Q: The target is a PucR C-terminal helix-turn-helix domain-containing protein from Lentzea, possibly just one domain of it.

Target sequence: MGVVLAGHLAGFPDGVLAGVGTSPCPARAWTEARTALRFTTVRTPVISHDDLGALALLAHVPVEVLRANADVVALTALSEEDRDTLDAYCATGSLRRAADLLHLHHSSVSRRLDQIGRSVDVSDLARTKLALAALKLLD

Starting 75-residue minibinder: MKKFKYNSEESKEELIEELKKKGFTPDDPLIIPRATEKDLELIEEVAKDFDVKIIIFEEEKDVEKAEEIFEILSQ

How does the binder sit?

A: Its second and third strands make backbone hydrogen bonds along target M1 to G7, and the third also pairs with target L17 to G21. Its second helix covers target L5, P26 and W30, and its third lies against P13 and V16. All structures and binding outcomes here are computed predictions, not laboratory measurements.

Q: The first step makes binder replacements F24->Y and K53->I. F24 grazes target L5, and K53 has a backbone bond to target A6. Is predicted binding gained or reduced?

A: Gained, so this becomes the baseline. I53 keeps the bond and adds packing on target H8 and T22, while Y24 still only grazes L5. The branched nonpolar side chain probably helps, though neither replacement appears alone.

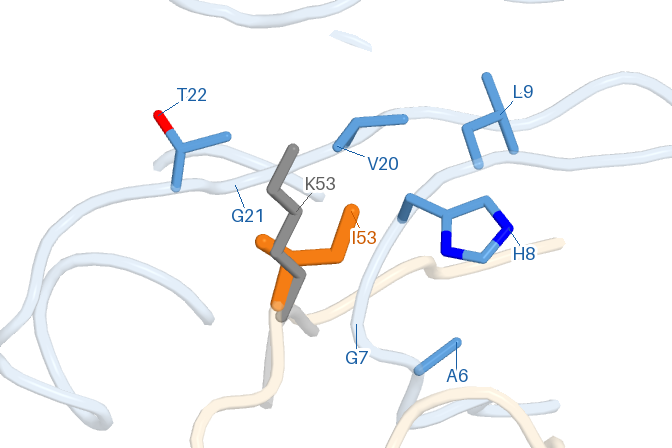
K53->I beside target A6, H8 and T22, with the old side chain gray, the new one orange and target residues blue. Throughout, dashed lines are the polar contacts of just the one model drawn; only those that persist from model to model count as bonds in the text.

Q: Next come T36->W and I53->L. T36 brushes target W30, and I53 rests on target H8 and T22. Does this variant outperform the baseline in the model?

A: No, it underperforms. L53 reaches more of the target, adding G7, L9 and V20, but W36 finds no stable partner and neighboring binder residues lose W30. A bulky ring may disturb that loop, or leucine may suit the strand less.

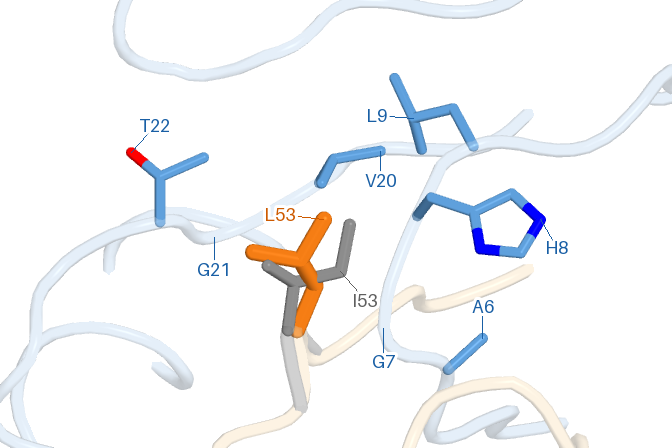
I53->L among target G7, H8, L9, V20 and T22.

Q: Are I32->V and I56->T expected to harm binding? I32 lies against target V3 and L5, and I56 against target M1, W30, A33 and R34.

A: Yes, likely very harmful. V32 keeps only its backbone bond. T56 hydrogen-bonds to the target's A33 backbone but lets go of W30 and R34. One polar bond apparently cannot repay the lost nonpolar packing.

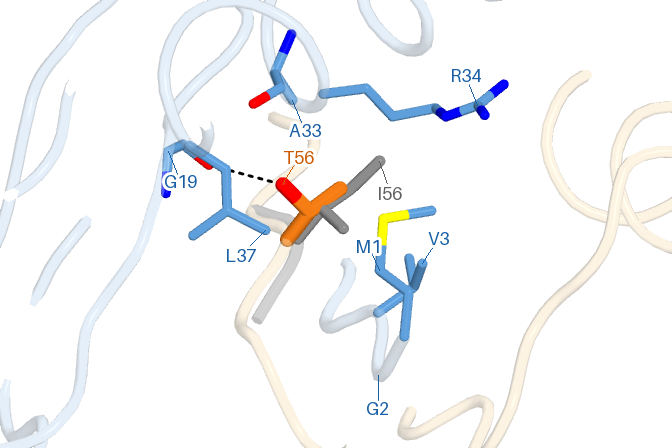
I56->T near target M1, A33 and R34.

Q: K5 has no stable target contact, and E59 leans on target M1 and G2. How is predicted binding affected by K5->Y and E59->R?

A: It isn't, really, and the baseline stays. Y5 makes no lasting contact either. R59 trades the old packing for a hydrogen bond to the target's G15 backbone, perhaps an even exchange.

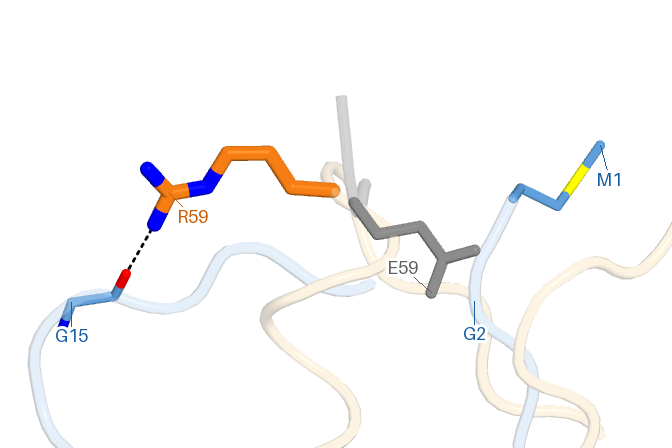
E59->R with target M1, G2 and G15.

Q: I56 sits against the target's W30 helix, and F57 covers target G2, V3, V4, F12 and A18. How do I56->F and F57->I fare in the prediction?

A: Worse. F56 adds target V3 and L37, but I57 gains V16 while giving up V3, V4 and F12. Losing the ring at 57 may outweigh the gains, or F56 may crowd its site.

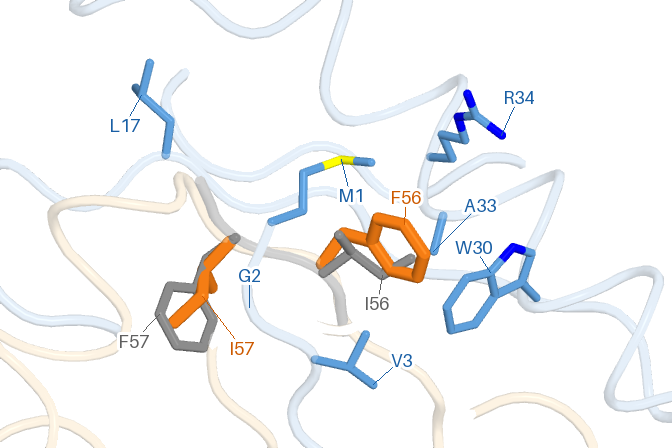
I56->F and F57->I near target G2, V3, W30 and A33.

Q: Now take L30->V, I53->E, F57->M and L73->K. On the target, L30 touches L5, I53 touches H8 and T22, and F57 and L73 share V4 and F12. Is modelled binding gained or reduced?

A: Sharply reduced. V30 keeps target L5, but E53 leaves H8, M57 leaves V3 and V4, and K73 merely skims G11. Putting charges on largely nonpolar surface is a plausible cost, though the blame cannot be divided.

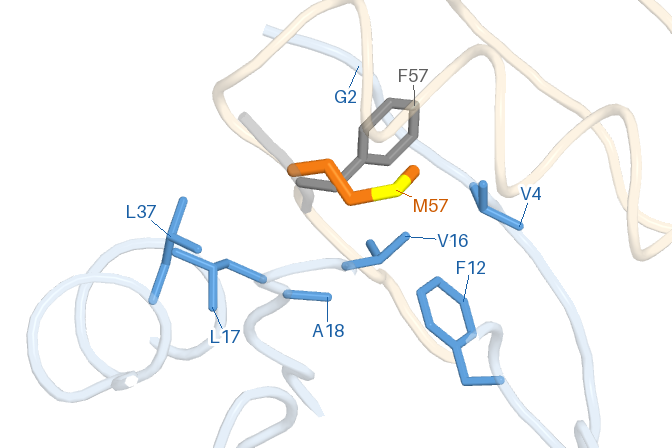
F57->M beside target V4, F12, V16 and A18.

Q: I43 packs against target L5 and W30, and I55 against target V4, L9, F12 and V20. Is the variant with I43->S and I55->W predicted to outperform the baseline?

A: No, it falls far short, and the model cannot place it reliably. With no trustworthy contacts, the reason is a guess: serine may be too small and polar, and tryptophan too large.

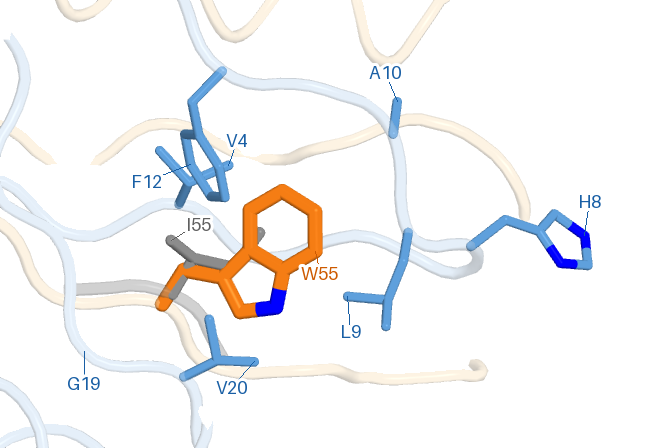
I55->W with target V4, L9, F12 and V20.

Q: L40 rests on target W30, and K65 skims target V16. Are L40->E and K65->I likely to be harmful?

A: Yes, harm is predicted. E40 still touches target W30 and even hydrogen-bonds to it, but binder A35 and E37 lose that ring. I65 remains marginal. The ring may prefer a nonpolar neighbor to a charge that is costly to bury.

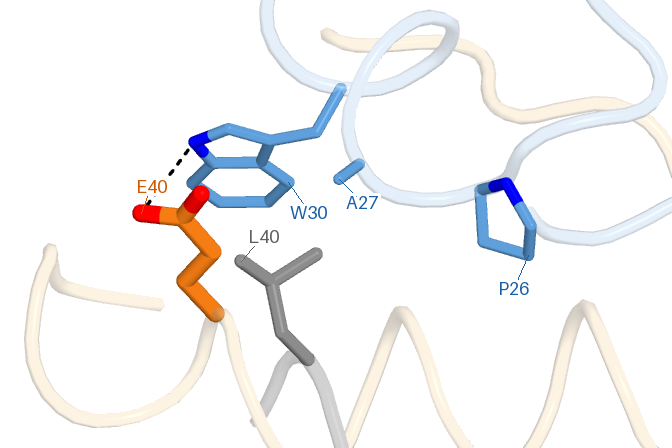
L40->E beside target W30.

Q: V46 touches target L5, and E59 touches target M1 and G2. How do V46->I and E59->I affect computed binding?

A: Negatively. I46 gains no new partner, and I59 only brushes target G15. Since the R59 variant also gives up that M1 and G2 packing without a predicted penalty, crowding at 46 is possible, but the contacts don't settle it.

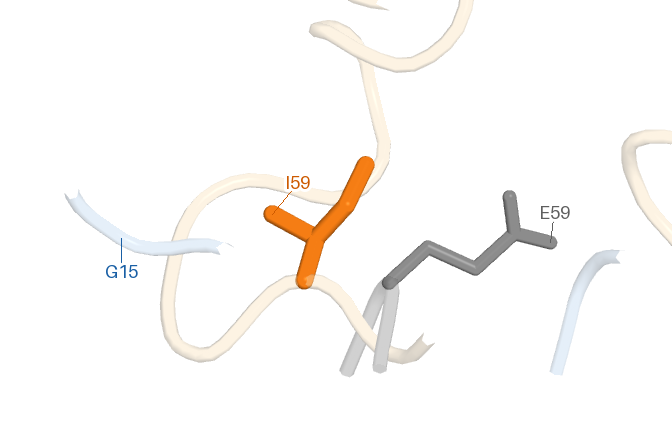
E59->I near target G15, with the old binder overlaid on the new pose.

Q: E44 lies on target P26, and F57 spans target V3, V4 and F12. How is a variant with E44->K and F57->Y expected to fare?

A: About equally, so neither is kept. K44 touches target P26 and A27, and Y57 retains all of phenylalanine's partners and adds V16. Keeping the six-membered ring seems to preserve the fit.

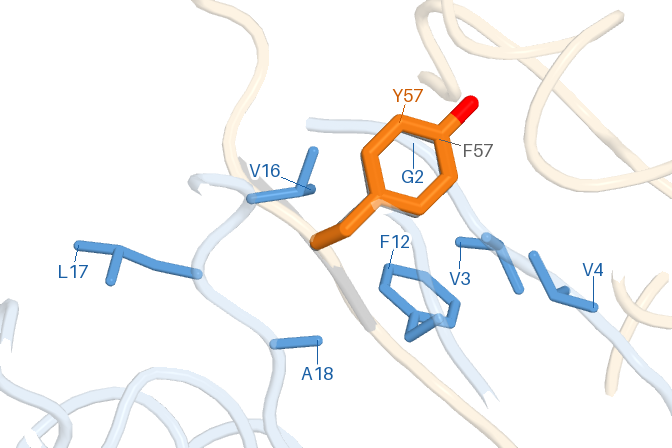
F57->Y among target V3, V4, F12, V16 and A18.

Q: P29 lightly touches target V4, L5 and A6, and I43 meets target L5 and W30. Is predicted binding gained or reduced with P29->I and I43->V?

A: Gained, and both enter the baseline. The two positions keep their contacts, while binder I31 picks up target V4 and binder A47 picks up P26. Removing a strand proline or trimming the helix side chain may let the binder settle better.

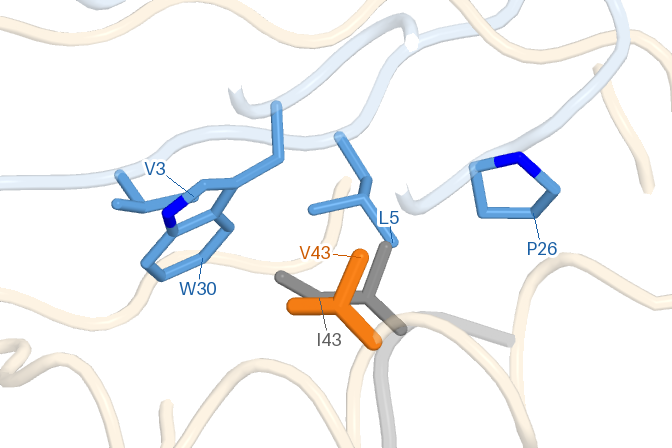
I43->V beside target L5 and W30.

Q: Y24 grazes target L5, and I53 now covers target H8, L9 and T22. Do Y24->N and I53->T outperform the baseline in the model?

A: No, they underperform badly. N24 drifts off the target, and T53 packs only against L9. Threonine is branched like isoleucine, so its smaller size and polarity may be the trouble, along with the lost ring at 24.

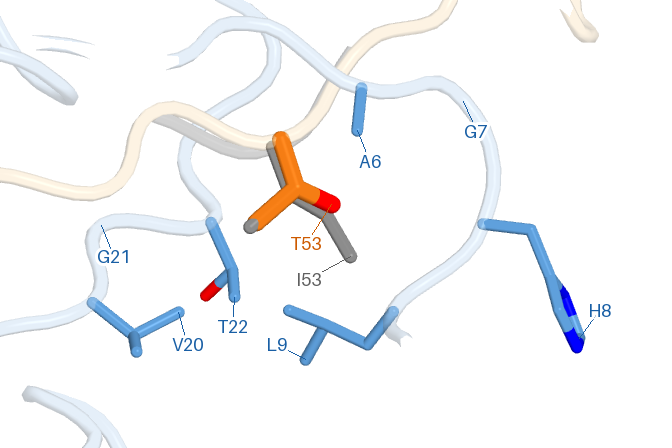
I53->T near target H8, L9 and T22.

Q: Binder R34 brushes target M1, and A35 fits against target M1 and V3. Are R34->A and A35->V expected to do harm?

A: Yes, they are likely harmful. A34 still just brushes M1. V35 reaches target W30 but no longer packs against M1, and binder E37 loses its salt bridge to the target's R34. Extra bulk may shift this loop.

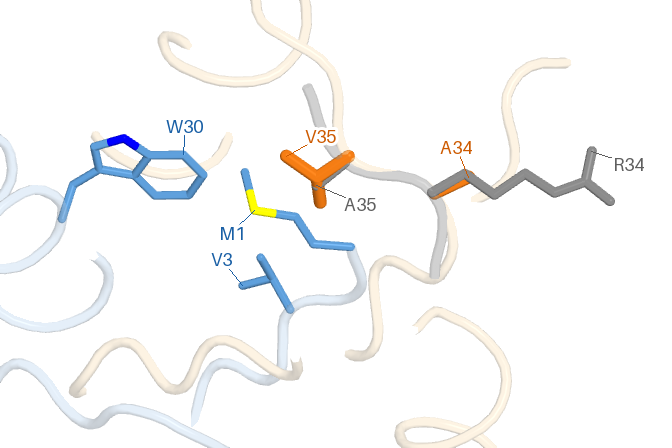
R34->A and A35->V with target M1, V3 and W30.

Q: I32 now has only its backbone bond to target V3, and F57 touches target G2, V4, F12, V16 and A18. How is predicted binding affected by I32->V and F57->W?

A: Very negatively. V32 keeps the bond, and W57 gains target V3 but loses F12. The larger ring may fit poorly, although both variants containing V32 do badly, so that replacement is suspect too.

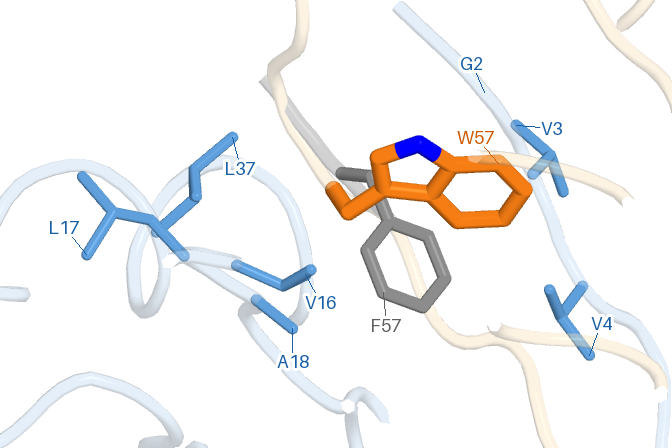
F57->W among target V3, V4, V16 and A18.

Q: Consider E44->D, I53->T, E58->D and I69->L. On the target, E44 skims P26 and A27, I53 covers H8, L9 and T22, E58 bonds to the L17 backbone, and I69 touches G11 to P13. How does this fare computationally?

A: Far worse. D44 rests on target P26, D58 keeps its bond and L69 drops G11. T53 loses all side-chain packing, which again suggests that 53 needs nonpolar bulk, though other replacements accompany it.

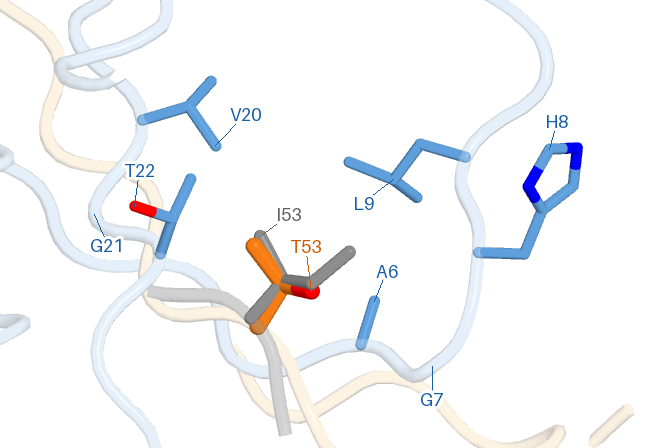
I53->T alongside target A6, H8, L9 and T22.

Q: Y24 grazes target L5, binder P26 bonds to the target's G7 backbone, D51 skims target G7 and P24, and F70 touches target V4 and A10. Is modelled binding gained or reduced with Y24->W, P26->S, D51->N and F70->M?

A: Gained, and all are carried forward. W24 packs properly against target L5, S26 keeps the bond, N51 skims G7 and M70 has no stable contact. The broader ring covering L5 is a plausible cause, but it isn't isolated.

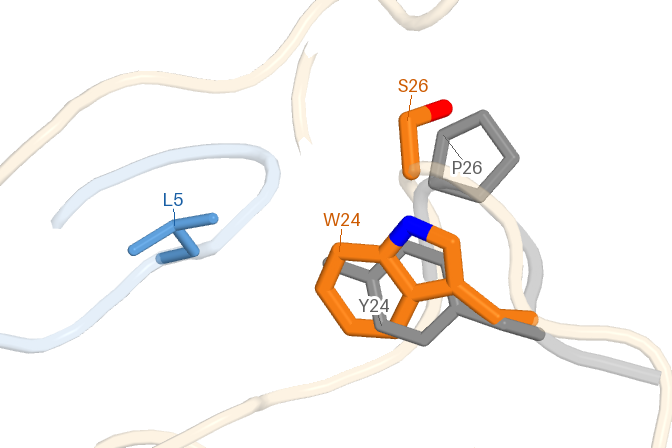
Y24->W and P26->S with target L5.

Q: A35 touches target V3, and V43 touches target L5 and W30. Are A35->L and V43->T predicted to outperform the baseline?

A: No, they underperform by a wide margin. L35 adds target M1 and W30, but binder E37 again loses its salt bridge. T43 keeps valine's partners while bringing a hydroxyl to a greasy patch. Both bulk at 35 and polarity at 43 could be costly.

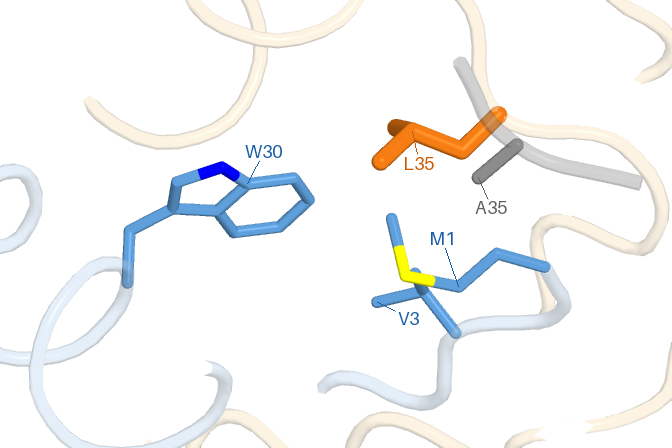
A35->L beside target M1, V3 and W30.

Q: E59 now brushes target G15, and L73 lies on target L9 and F12. Are E59->M and L73->Y likely to harm predicted binding?

A: No, they are likely neutral, and the baseline stays. M59 remains peripheral. Y73 moves onto target A6, H8 and A10 and hydrogen-bonds to the H8 and A10 backbone, perhaps offsetting the packing it abandons.

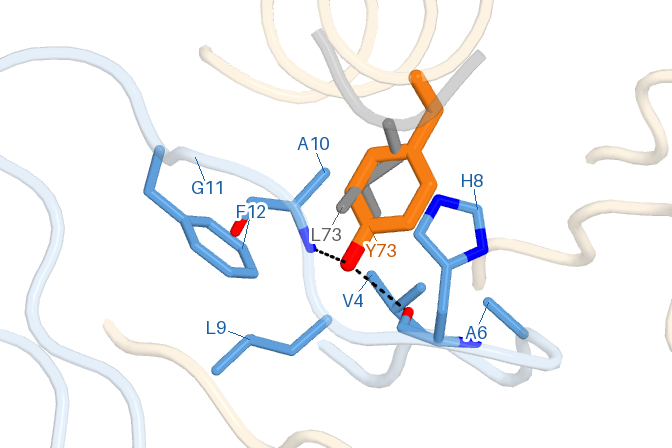
L73->Y among target A6, H8, L9, A10 and F12.

Q: Which design comes out best?

A: The one carrying F24->W, P26->S, P29->I, I43->V, D51->N, K53->I and F70->M. It is predicted to bind far better than the start, with a confidently modelled interface.

Its sequence: MKKFKYNSEESKEELIEELKKKGWTSDDILIIPRATEKDLELVEEVAKDFNVIIIIFEEEKDVEKAEEIMEILSQ

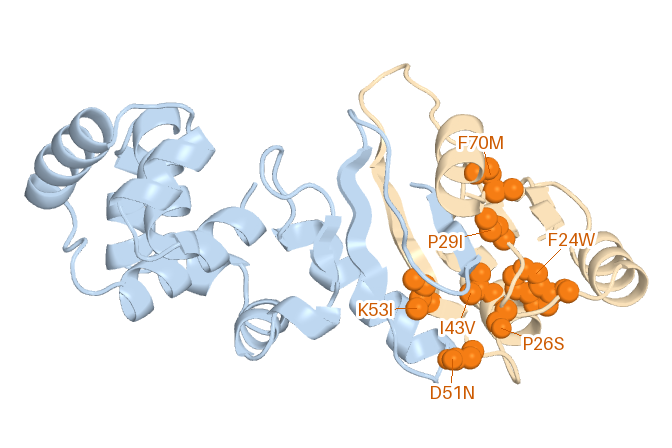
The whole final complex, with the target pale blue, the binder pale orange and side chains that differ from the start as orange spheres.

Q: What does this target want from a binder?

A: The predictions favor backbone pairing through binder positions 30, 32 and 53 to 58, lined with well-fitted nonpolar side chains. That means isoleucine at 53 to 56, probably at 32 too, and phenylalanine or tyrosine at 57 against target V4 and F12. Around target L5 and W30, they favor an aromatic at 24, leucine at 40 and valine or isoleucine at 43. Small A35 goes with keeping binder E37's salt bridge to target R34, while I69, I72 and L73 cover the target's F12 region.

They disfavor polar side chains at 40, 43, 53 and 56, tryptophan at 55 or 57, and added bulk at 35, even when it brings new contacts. Because replacements always come in groups, each preference is an inference.